The target is lysozyme from Rhodocyclales.

Target sequence: MPRRQTSPAGLALIESSESFKPTRYYCPANKLTIGFGHVIRAGESIPERITIEQARALMRDDLAPVEIYLSAVFPDLPQCQFDALASFAFNVGIGAFEKSTLFSRLKAGDTMGAAGQFARWVKANGKTLPGLVKRRAAERALFLSQEK

Starting binder sequence: QSLDEIFGGEPGFWKRLAKDIQEIIRLVKEGKIKTKKDFYEYAKKKFKSYKPPDQELFDKTIGKLIADFLIDRGLITEE

The two are predicted to dock like this:
């Protein structure tokens, strides 16, 4: 069976939510960052300026651990649910996702209950962020969308 | 029986595995892992450090999952 990958719909959601930055910057967590939210690691050789294509390649690499994780834990997800969860888990982290009520409801087969949990994940550093509100709504909409 | 049921009960297992996958991809991009054989040579010591209840099962399932994903993405080759 083909391994699951985030579809163009999921990638577009992540790209619109992460904003493209062609040069290095410090994210709110004070980590050196570039592209679509790629945190530059020690020993990683990244040019001063990257193209959007290079940023997309970094994002694809950064998604791989999340995609492998979701494929192992939820092997039968519809693509739209996979895409939404990839965006969510990529943003909040696998650890936080595993501990979430969203995760436990999904494991129990409660798809609509899981969908209701996206809206709870709208804070950074104790503050509700409009960008996260918008992202969670888009993720919920993608999660609930139909696939053939 | 899902891999999460067998191995995911260990606190932080998937978070740790995700970090190791990130490192593997870095090594692939640097040309240090090119083939399935290279991957398993790298993974040998790393997987032992997990000390799973069944090392052979861990290597055959988690190792295969990662290797197959890397091959499907064109990141490494069978040979």
């Amino acid at each position: 069976m083909p391994r699951r990958q985030t579809s163009p719909a999921g990638l577009a959601l992540i790209e619109s939510s992460e904003s493209f930055k062609p040069t290095r910057y410090y994210c709110p967590a004070n980590k050196l960052t570039i592209g679509f939210g790629h945190v530059i690691r020690a020993g990683e050789s990244i040019p001063e300026r990257i193209t959007i294509e290079q940023a997309r390649a970094l994002m694809r690499d950064d998604l791989a651990p999340v995609e492998i994780y979701l494929s192992a834990v939820f092997p039968d997800l519809p693509q739209c649910q996979f895409d939404a969860l990839a965006s969510f888990a990529f943003n909040v982290g696998i650890g936080a996702f595993e501990k979430s009520t969203l995760f436990s409801r999904l494991k129990a087969g409660d798809t609509m209950g899981a969908a209701g949990q996206f809206a709870r994940w709208v804070k950074a550093n104790g503050k509700t962020l409009p960008g996260l509100v918008k992202r969670r709504a888009a993720e919920r909409a993608l999660f609930l969308s139909q696939e053939k | 029986q899902s891999l999460d049921e067998i191995f995911g009960g260990e606190p932080g297992f998937w978070k740790r595995l995700a970090k190791d996958i990130q490192e593997i991809i870095r090594l692939v991009k640097e040309g240090k892992i090119k083939t399935k054989k290279d991957f398993y040579e790298y993974a040998k010591k790393k997987f032992k450090s997990y000390k799973p209840p069944d090392q052979e099962l861990f290597d055959k399932t988690i190792g295969k999952l990662i290797a197959d994903f890397l091959i499907d993405r064109g990141l490494i080759t069978e040979e």

All structures and binding effects here are computed estimates, which only experiments could confirm.

The first trial makes three replacements in the binder: glutamate 10 to lysine in a loop, lysine 15 to valine in helix 2, and leucine 65 to glutamine in helix 4. Glu10 has no lasting contact, Lys15 grazes the target's Ile94, and Leu65 rests on its Ile68. Predicted gain, loss or no change? Gain. Val15 packs against Ile94, and Gln65 adds the target's Arg3 while keeping Ile68. Either contact may help, and this design becomes the template.

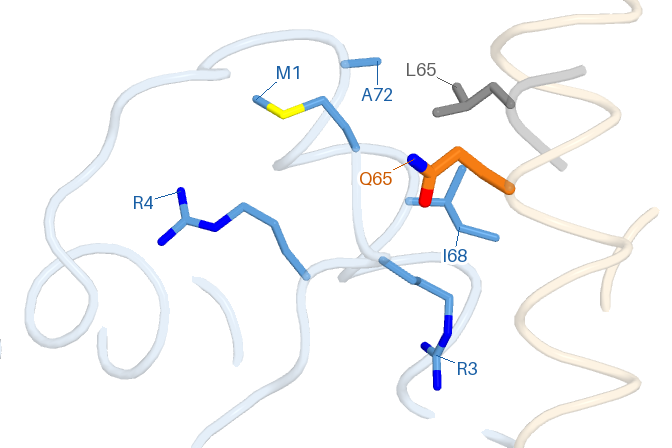
Leucine 65 to glutamine near Arg3 and Ile68, with the old side chain gray, the new orange and target residues blue. These views use one predicted model apiece and draw its polar contacts as dashes; some don't hold up in repeat predictions, and the text doesn't count them.

Lysine 29, in helix 2, forms a salt bridge with the target's Asp61, while aspartate 68, in helix 4, brushes its Arg3. With lysine 29 to phenylalanine and aspartate 68 to asparagine, is the variant predicted to bind more strongly? No, it appears to bind far more weakly. Phe29 finds no stable partner, so the missing charge pair is the likely cause.

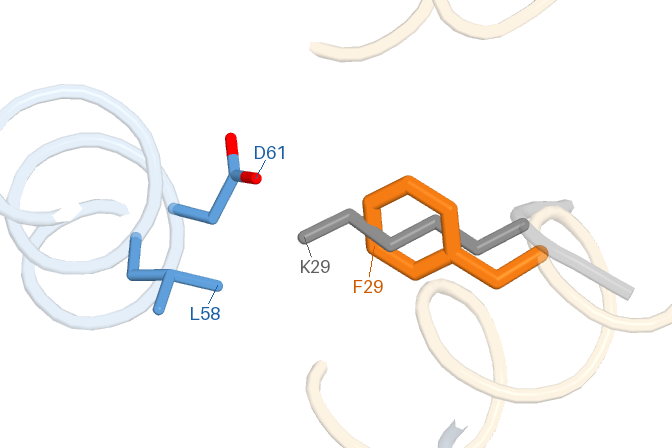
Lysine 29 to phenylalanine beside the target's Leu58 and Asp61.

Glutamate 30, in helix 2, skims the target's Gly43, and phenylalanine 69, in helix 4, lies against its Arg3, Asp61 and Ala64. Is predicted binding gained or reduced with glutamate 30 to methionine and phenylalanine 69 to glutamine? Neither; it's about unchanged, so the template stays. Met30 packs on Gly43, and Gln69 hydrogen-bonds to the target's Gln5 and Arg4 backbone. The binder's Arg73 loses its salt bridge to Asp61, perhaps offsetting these additions.

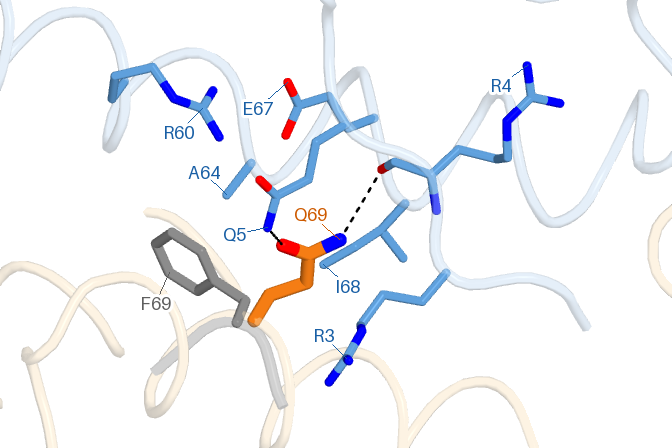
Phenylalanine 69 to glutamine near the target's Arg4, Gln5 and Ile68.

Now glutamate 30 to methionine comes with glutamine 55 to proline, at a helix 4 position that makes no regular contact. Gain, loss or no change in the prediction? Gain, and this becomes the template. Met30 again settles on the target's Gly43, where a flexible nonpolar chain can cover exposed backbone. Pro55 has no steady contact but might stiffen the binder.

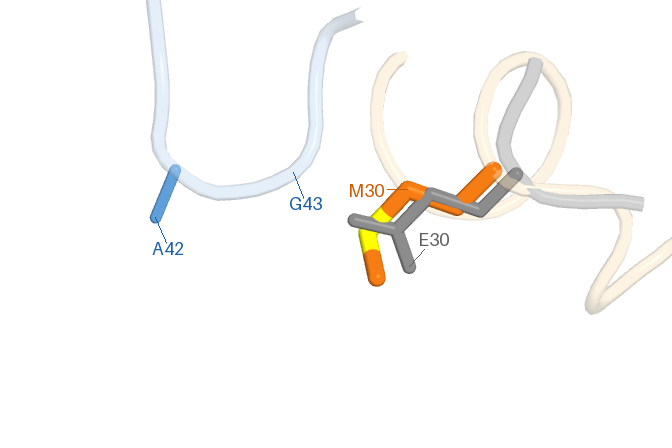
Glutamate 30 to methionine beside the target's Ala42 and Gly43.

Lysine 64, in helix 4, has no stable partner, unlike Phe69 with the target's Arg3, Asp61 and Ala64. Do lysine 64 to glutamate and phenylalanine 69 to histidine strengthen predicted binding? No, it appears comparable, and neither is kept. His69 retains Ala64 and hydrogen-bonds to Asp61, plausibly compensating for reduced packing.

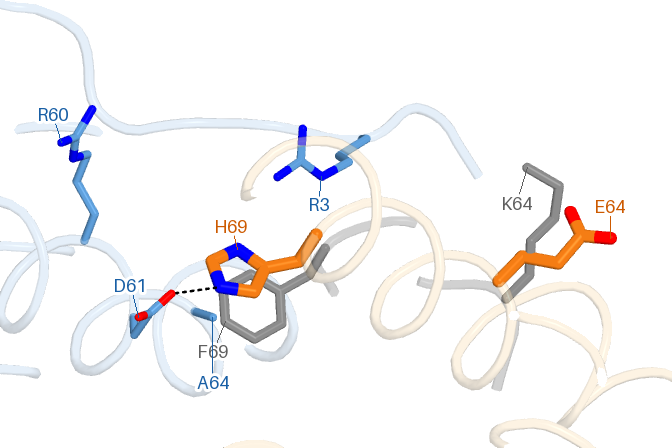
Phenylalanine 69 to histidine and lysine 64 to glutamate, with the target's Asp61 and Ala64.

Aspartate 4, in helix 1, touches the target's Val73 and pairs with its Lys107; alanine 18, in helix 2, grazes its Pro65 and Ile94. Is predicted binding gained or reduced with aspartate 4 to phenylalanine, alanine 18 to valine and phenylalanine 69 to leucine? Reduced. Phe4 and Val18 pack more widely, but the salt bridge disappears and Leu69 holds only the target's Ala64. Those losses may outweigh the extra packing.

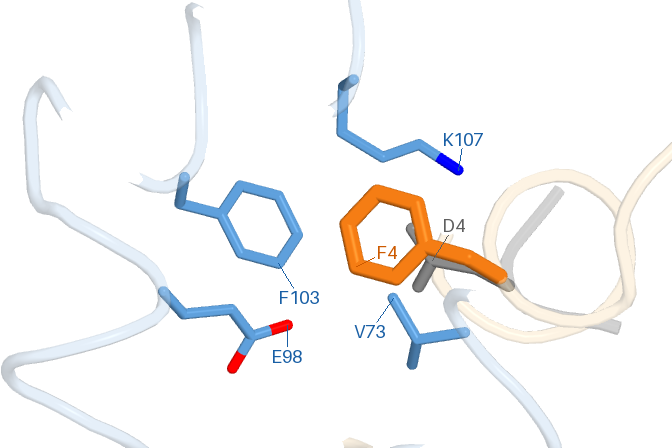
Aspartate 4 to phenylalanine among the target's Val73, Glu98, Phe103 and Lys107.

Two loop prolines in the binder have no sustained contact with the target. Predicted gain, loss or no change from proline 11 to glutamate and proline 52 to leucine? Gain, giving a new template. Neither new residue engages the target, so contacts do not explain the result.

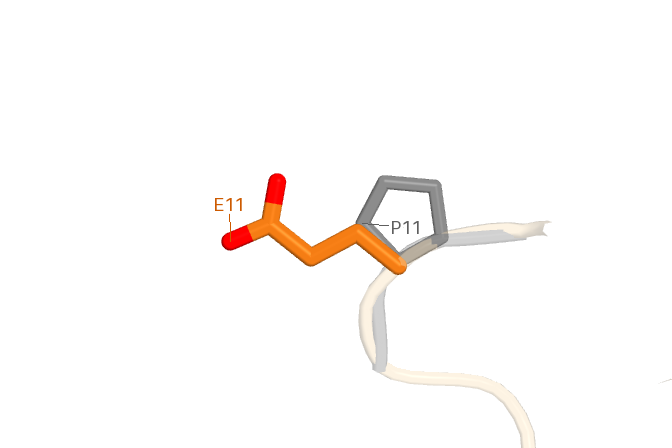
Proline 11 to glutamate, with no target residue close enough to draw.

Like Asp4 with the target's Lys107, aspartate 72 in helix 4 forms a salt bridge, here with Arg3. Do aspartate 4 to lysine and aspartate 72 to alanine make for stronger predicted binding? No, it appears much weaker. Lys4 packs on the target's Val73 and Phe103, but both bridges are gone, which probably explains the drop.

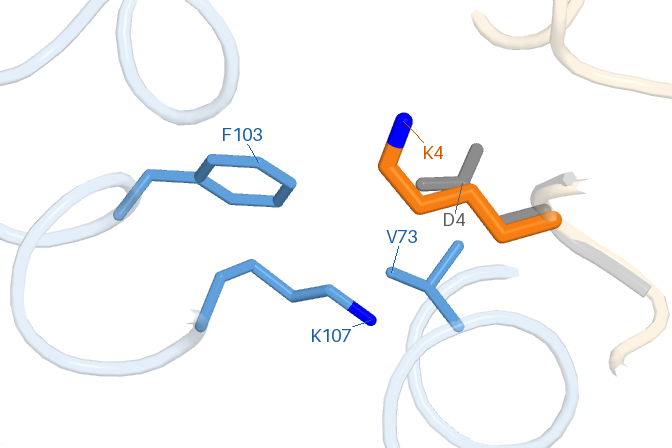
Aspartate 4 to lysine near the target's Val73, Phe103 and Lys107.

Isoleucine 62, in helix 4, and leucine 75, in the following loop, lightly touch the target's Ile68 and Asp61, respectively. Is predicted binding gained or reduced with isoleucine 62 to leucine and leucine 75 to asparagine? Reduced. Both remain marginal contacts, while the binder's Arg26 and Gln65 stop packing on the target's Arg41 and Ile68, suggesting an indirect effect.

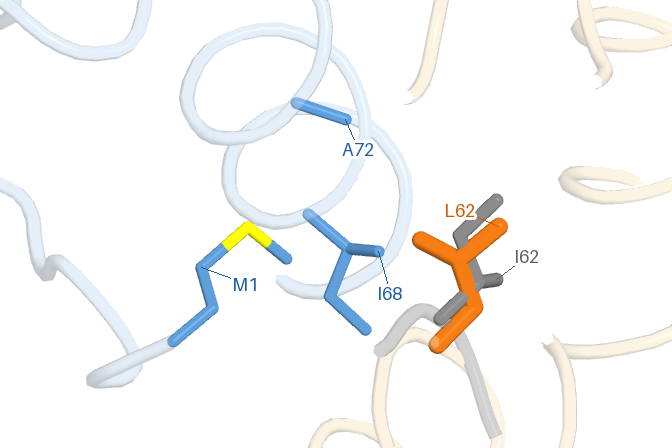
Isoleucine 62 to leucine near the target's Met1, Ile68 and Ala72.

Leucine 3, in helix 1, sits on the target's Ala72, and isoleucine 25, in helix 2, brushes its Asp61. Predicted gain, loss or no change from leucine 3 to glutamate and isoleucine 25 to leucine? A large loss. Leu25 packs on Asp61, but Glu3 loses contact, the binder shifts, and its Asp4 and Val15 let go too. A charge probably suits this nonpolar patch poorly.

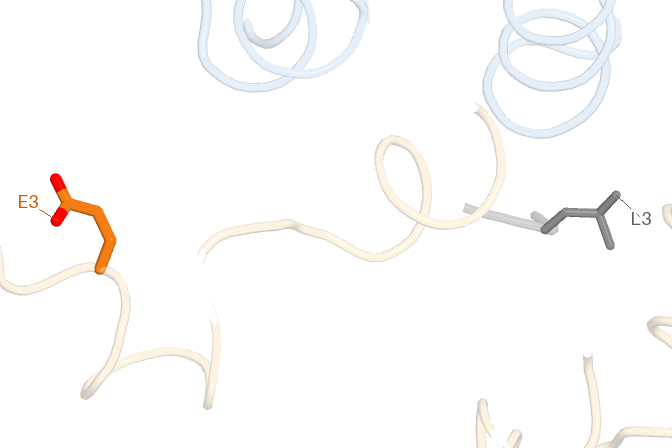
Leucine 3 to glutamate, with the template overlaid on the variant's pose and no target residue close enough to draw.

Along helix 2, isoleucine 21 covers the target's Pro65 and Ile68, arginine 26 holds its Arg41 and Ala42 backbone, and lysine 29 pairs with its Asp61. Are isoleucine 21 to tyrosine, arginine 26 to serine and lysine 29 to proline predicted to strengthen binding? No, it appears far weaker. Tyr21 trades Ile68 for Ala64, Ser26 scarcely reaches Arg41, and Pro29 forfeits the salt bridge. Proline may also distort the helix.

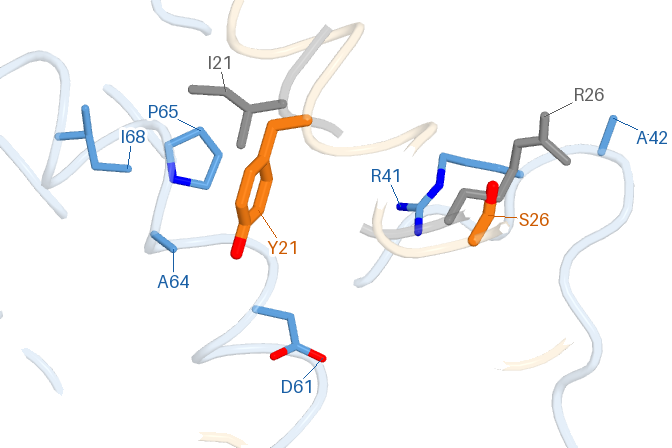
Isoleucine 21 to tyrosine and arginine 26 to serine, with the target's Arg41, Pro65 and Ile68.

Asp4 still pairs with the target's Lys107, and Phe69 spans its Arg3, Asp61 and Ala64. Is predicted binding gained or reduced with aspartate 4 to tyrosine and phenylalanine 69 to isoleucine? Reduced. Tyr4 hydrogen-bonds to the target's Glu98, and Ile69 contacts its Ala64 and Ile68, apparently too little to replace the salt bridge and the ring's reach.

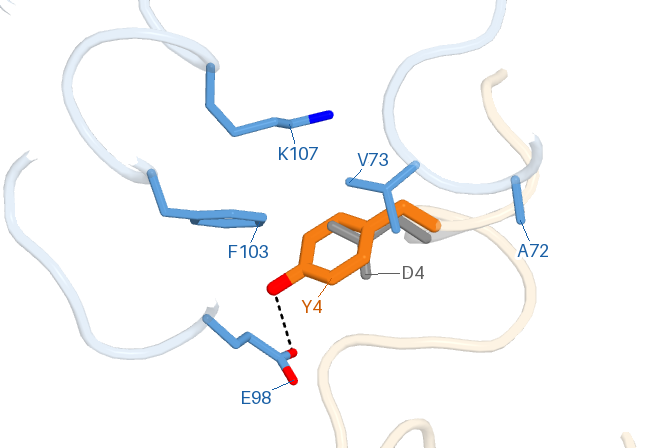
Aspartate 4 to tyrosine near the target's Glu98, Phe103 and Lys107.

Tryptophan 14, in helix 2, lies against the target's Tyr69, Ala72, Val73 and Glu98, while Leu75 grazes its Asp61. Predicted gain, loss or no change from tryptophan 14 to isoleucine and leucine 75 to isoleucine? A large loss, with no reliable placement of the binder. Isoleucine probably cannot fill the space that the broad indole ring covers.

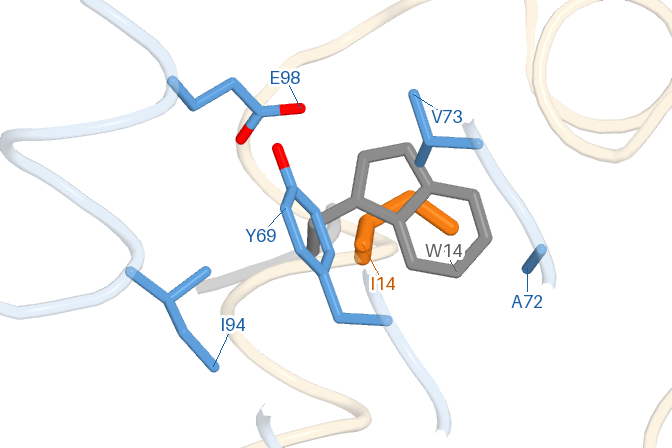
Tryptophan 14 to isoleucine with the target's Tyr69, Ala72, Val73 and Glu98.

Glutamine 22, in helix 2, rests on the target's Arg41; Gln65 touches its Arg3 and Ile68 and hydrogen-bonds to its Met1 backbone. Do glutamine 22 to arginine, glutamine 65 to leucine and phenylalanine 69 to tyrosine strengthen predicted binding? No, it appears comparable, and the template stands. Tyr69 keeps the ring's contacts and adds hydrogen bonds to the target's Asp61 and Arg60 backbone. Leu65 exchanges its hydrogen bond for wider packing. Repulsion between Arg22 and Arg41 may cancel any benefit.

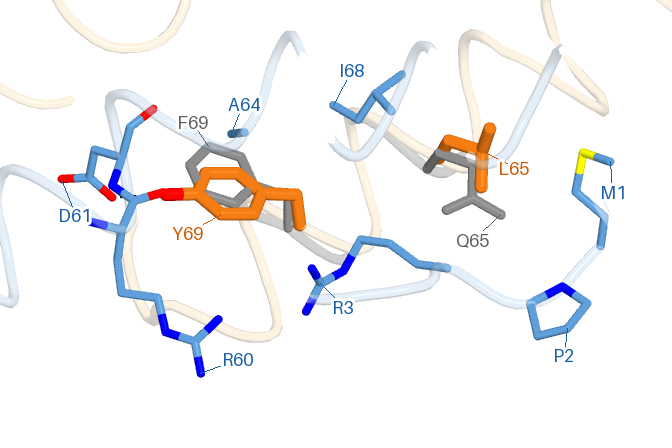
Glutamine 65 to leucine and phenylalanine 69 to tyrosine, with the target's Met1, Arg3 and Asp61.

With Asp4 bridging to the target's Lys107 and Leu75 skimming its Asp61, is predicted binding gained or reduced by aspartate 4 to isoleucine and leucine 75 to methionine? Reduced. Ile4 packs on the target's Val73, Phe103 and Lys107, and Met75 on Asp61. Again, packing seems a poor substitute for the charge pair.

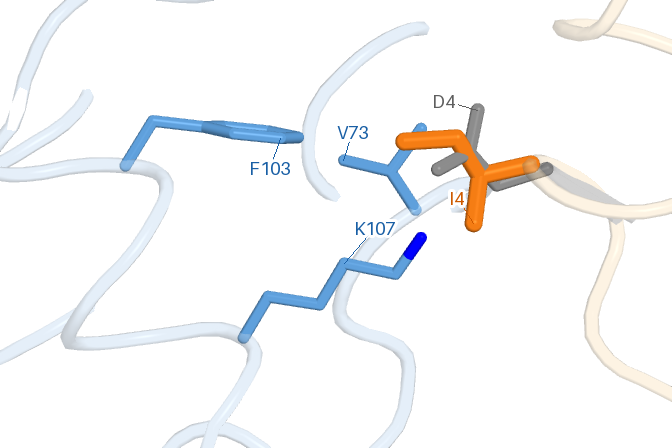
Aspartate 4 to isoleucine near the target's Val73, Phe103 and Lys107.

In helix 2, valine 15 meets the target's Ile94, Ile21 meets its Pro65 and Ile68, and glutamate 23 has no lasting partner. Predicted gain, loss or no change from valine 15 to tryptophan, isoleucine 21 to arginine and glutamate 23 to leucine? A large loss, and the binder's position becomes uncertain. Added bulk at 15 or a charge at 21 could spoil the nonpolar fit.

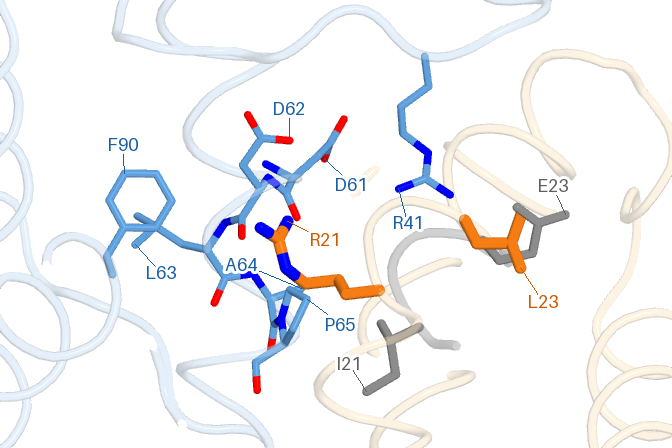
Isoleucine 21 to arginine and glutamate 23 to leucine, overlaid on the template's pose near the target's Arg41 and Pro65.

Consider subtler changes at the same contacts with the target's Lys107, Pro65 and Ile68. Are aspartate 4 to glutamate and isoleucine 21 to methionine predicted to strengthen binding? No, it appears weaker. Met21 keeps its partners and adds the target's Ala64, but Glu4 loses the salt bridge despite its charge. Side-chain length seems to matter too.

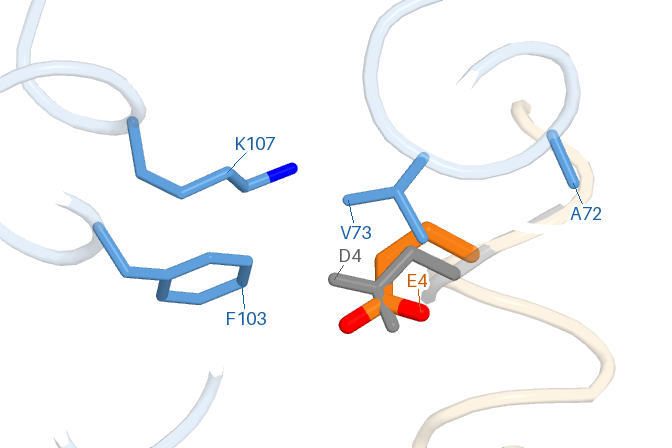
Aspartate 4 to glutamate near the target's Val73 and Lys107.

Ala18 sits lightly by the target's Pro65 and Ile94, and Asp72 pairs with its Arg3. Is predicted binding gained or reduced with alanine 18 to glutamate and aspartate 72 to lysine? Sharply reduced. Glu18 presses a charge against nonpolar residues, and Lys72 faces a like charge in Arg3; both probably hurt.

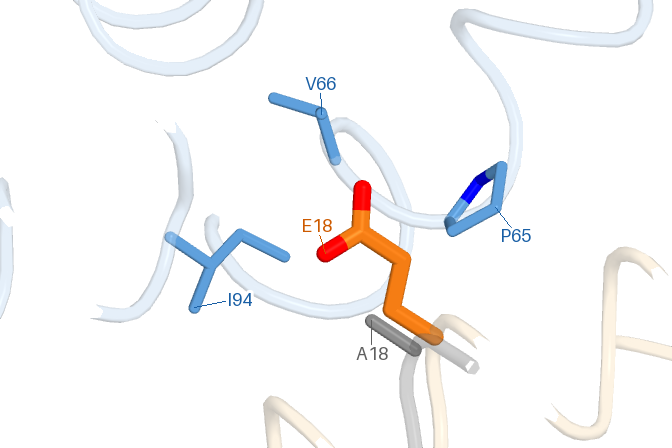
Alanine 18 to glutamate beside the target's Pro65, Val66 and Ile94.

The best design is the template from the seventh trial, predicted to bind far better than the start. It carries Lys10, Glu11, Val15, Met30, Leu52, Pro55 and Gln65.

Final binder sequence: QSLDEIFGGKEGFWVRLAKDIQEIIRLVKMGKIKTKKDFYEYAKKKFKSYKLPDPELFDKTIGKQIADFLIDRGLITEE

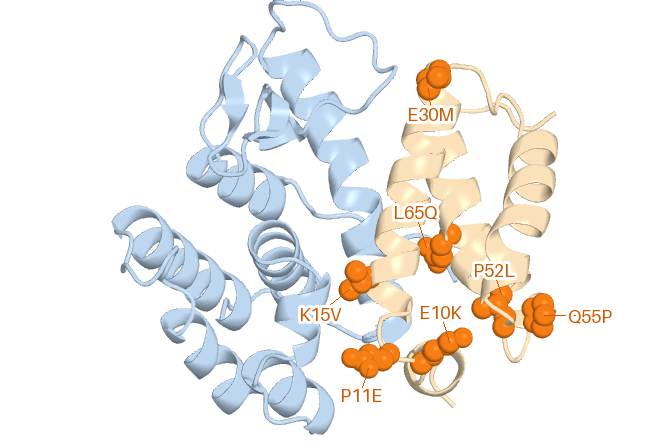
The final complex, with the target pale blue, the binder pale orange and changed side chains as orange spheres.

What does this target want? Replacements came in groups, so individual roles are inferred. The predictions favor a nonpolar center: the binder's Leu3, Trp14, Val15 and Ile21 against the target's Pro65, Ile68, Tyr69, Ala72, Val73 and Ile94, with a large ring at 14. Around it they favor salt bridges from the binder's Asp4, Lys29 and Asp72 to the target's Lys107, Asp61 and Arg3, plus Arg73 on Asp61. Arg26 and Met30 suit the target's loop from Arg41 to Gly43. Binder position 69 appears to accept phenylalanine, tyrosine, histidine or glutamine, and 65 glutamine or leucine.

The predictions argue against shrinking Trp14, putting charges at binder positions 3, 18 or 21, facing the target's Arg3 with a positive residue at 72, and trading a salt bridge for more packing.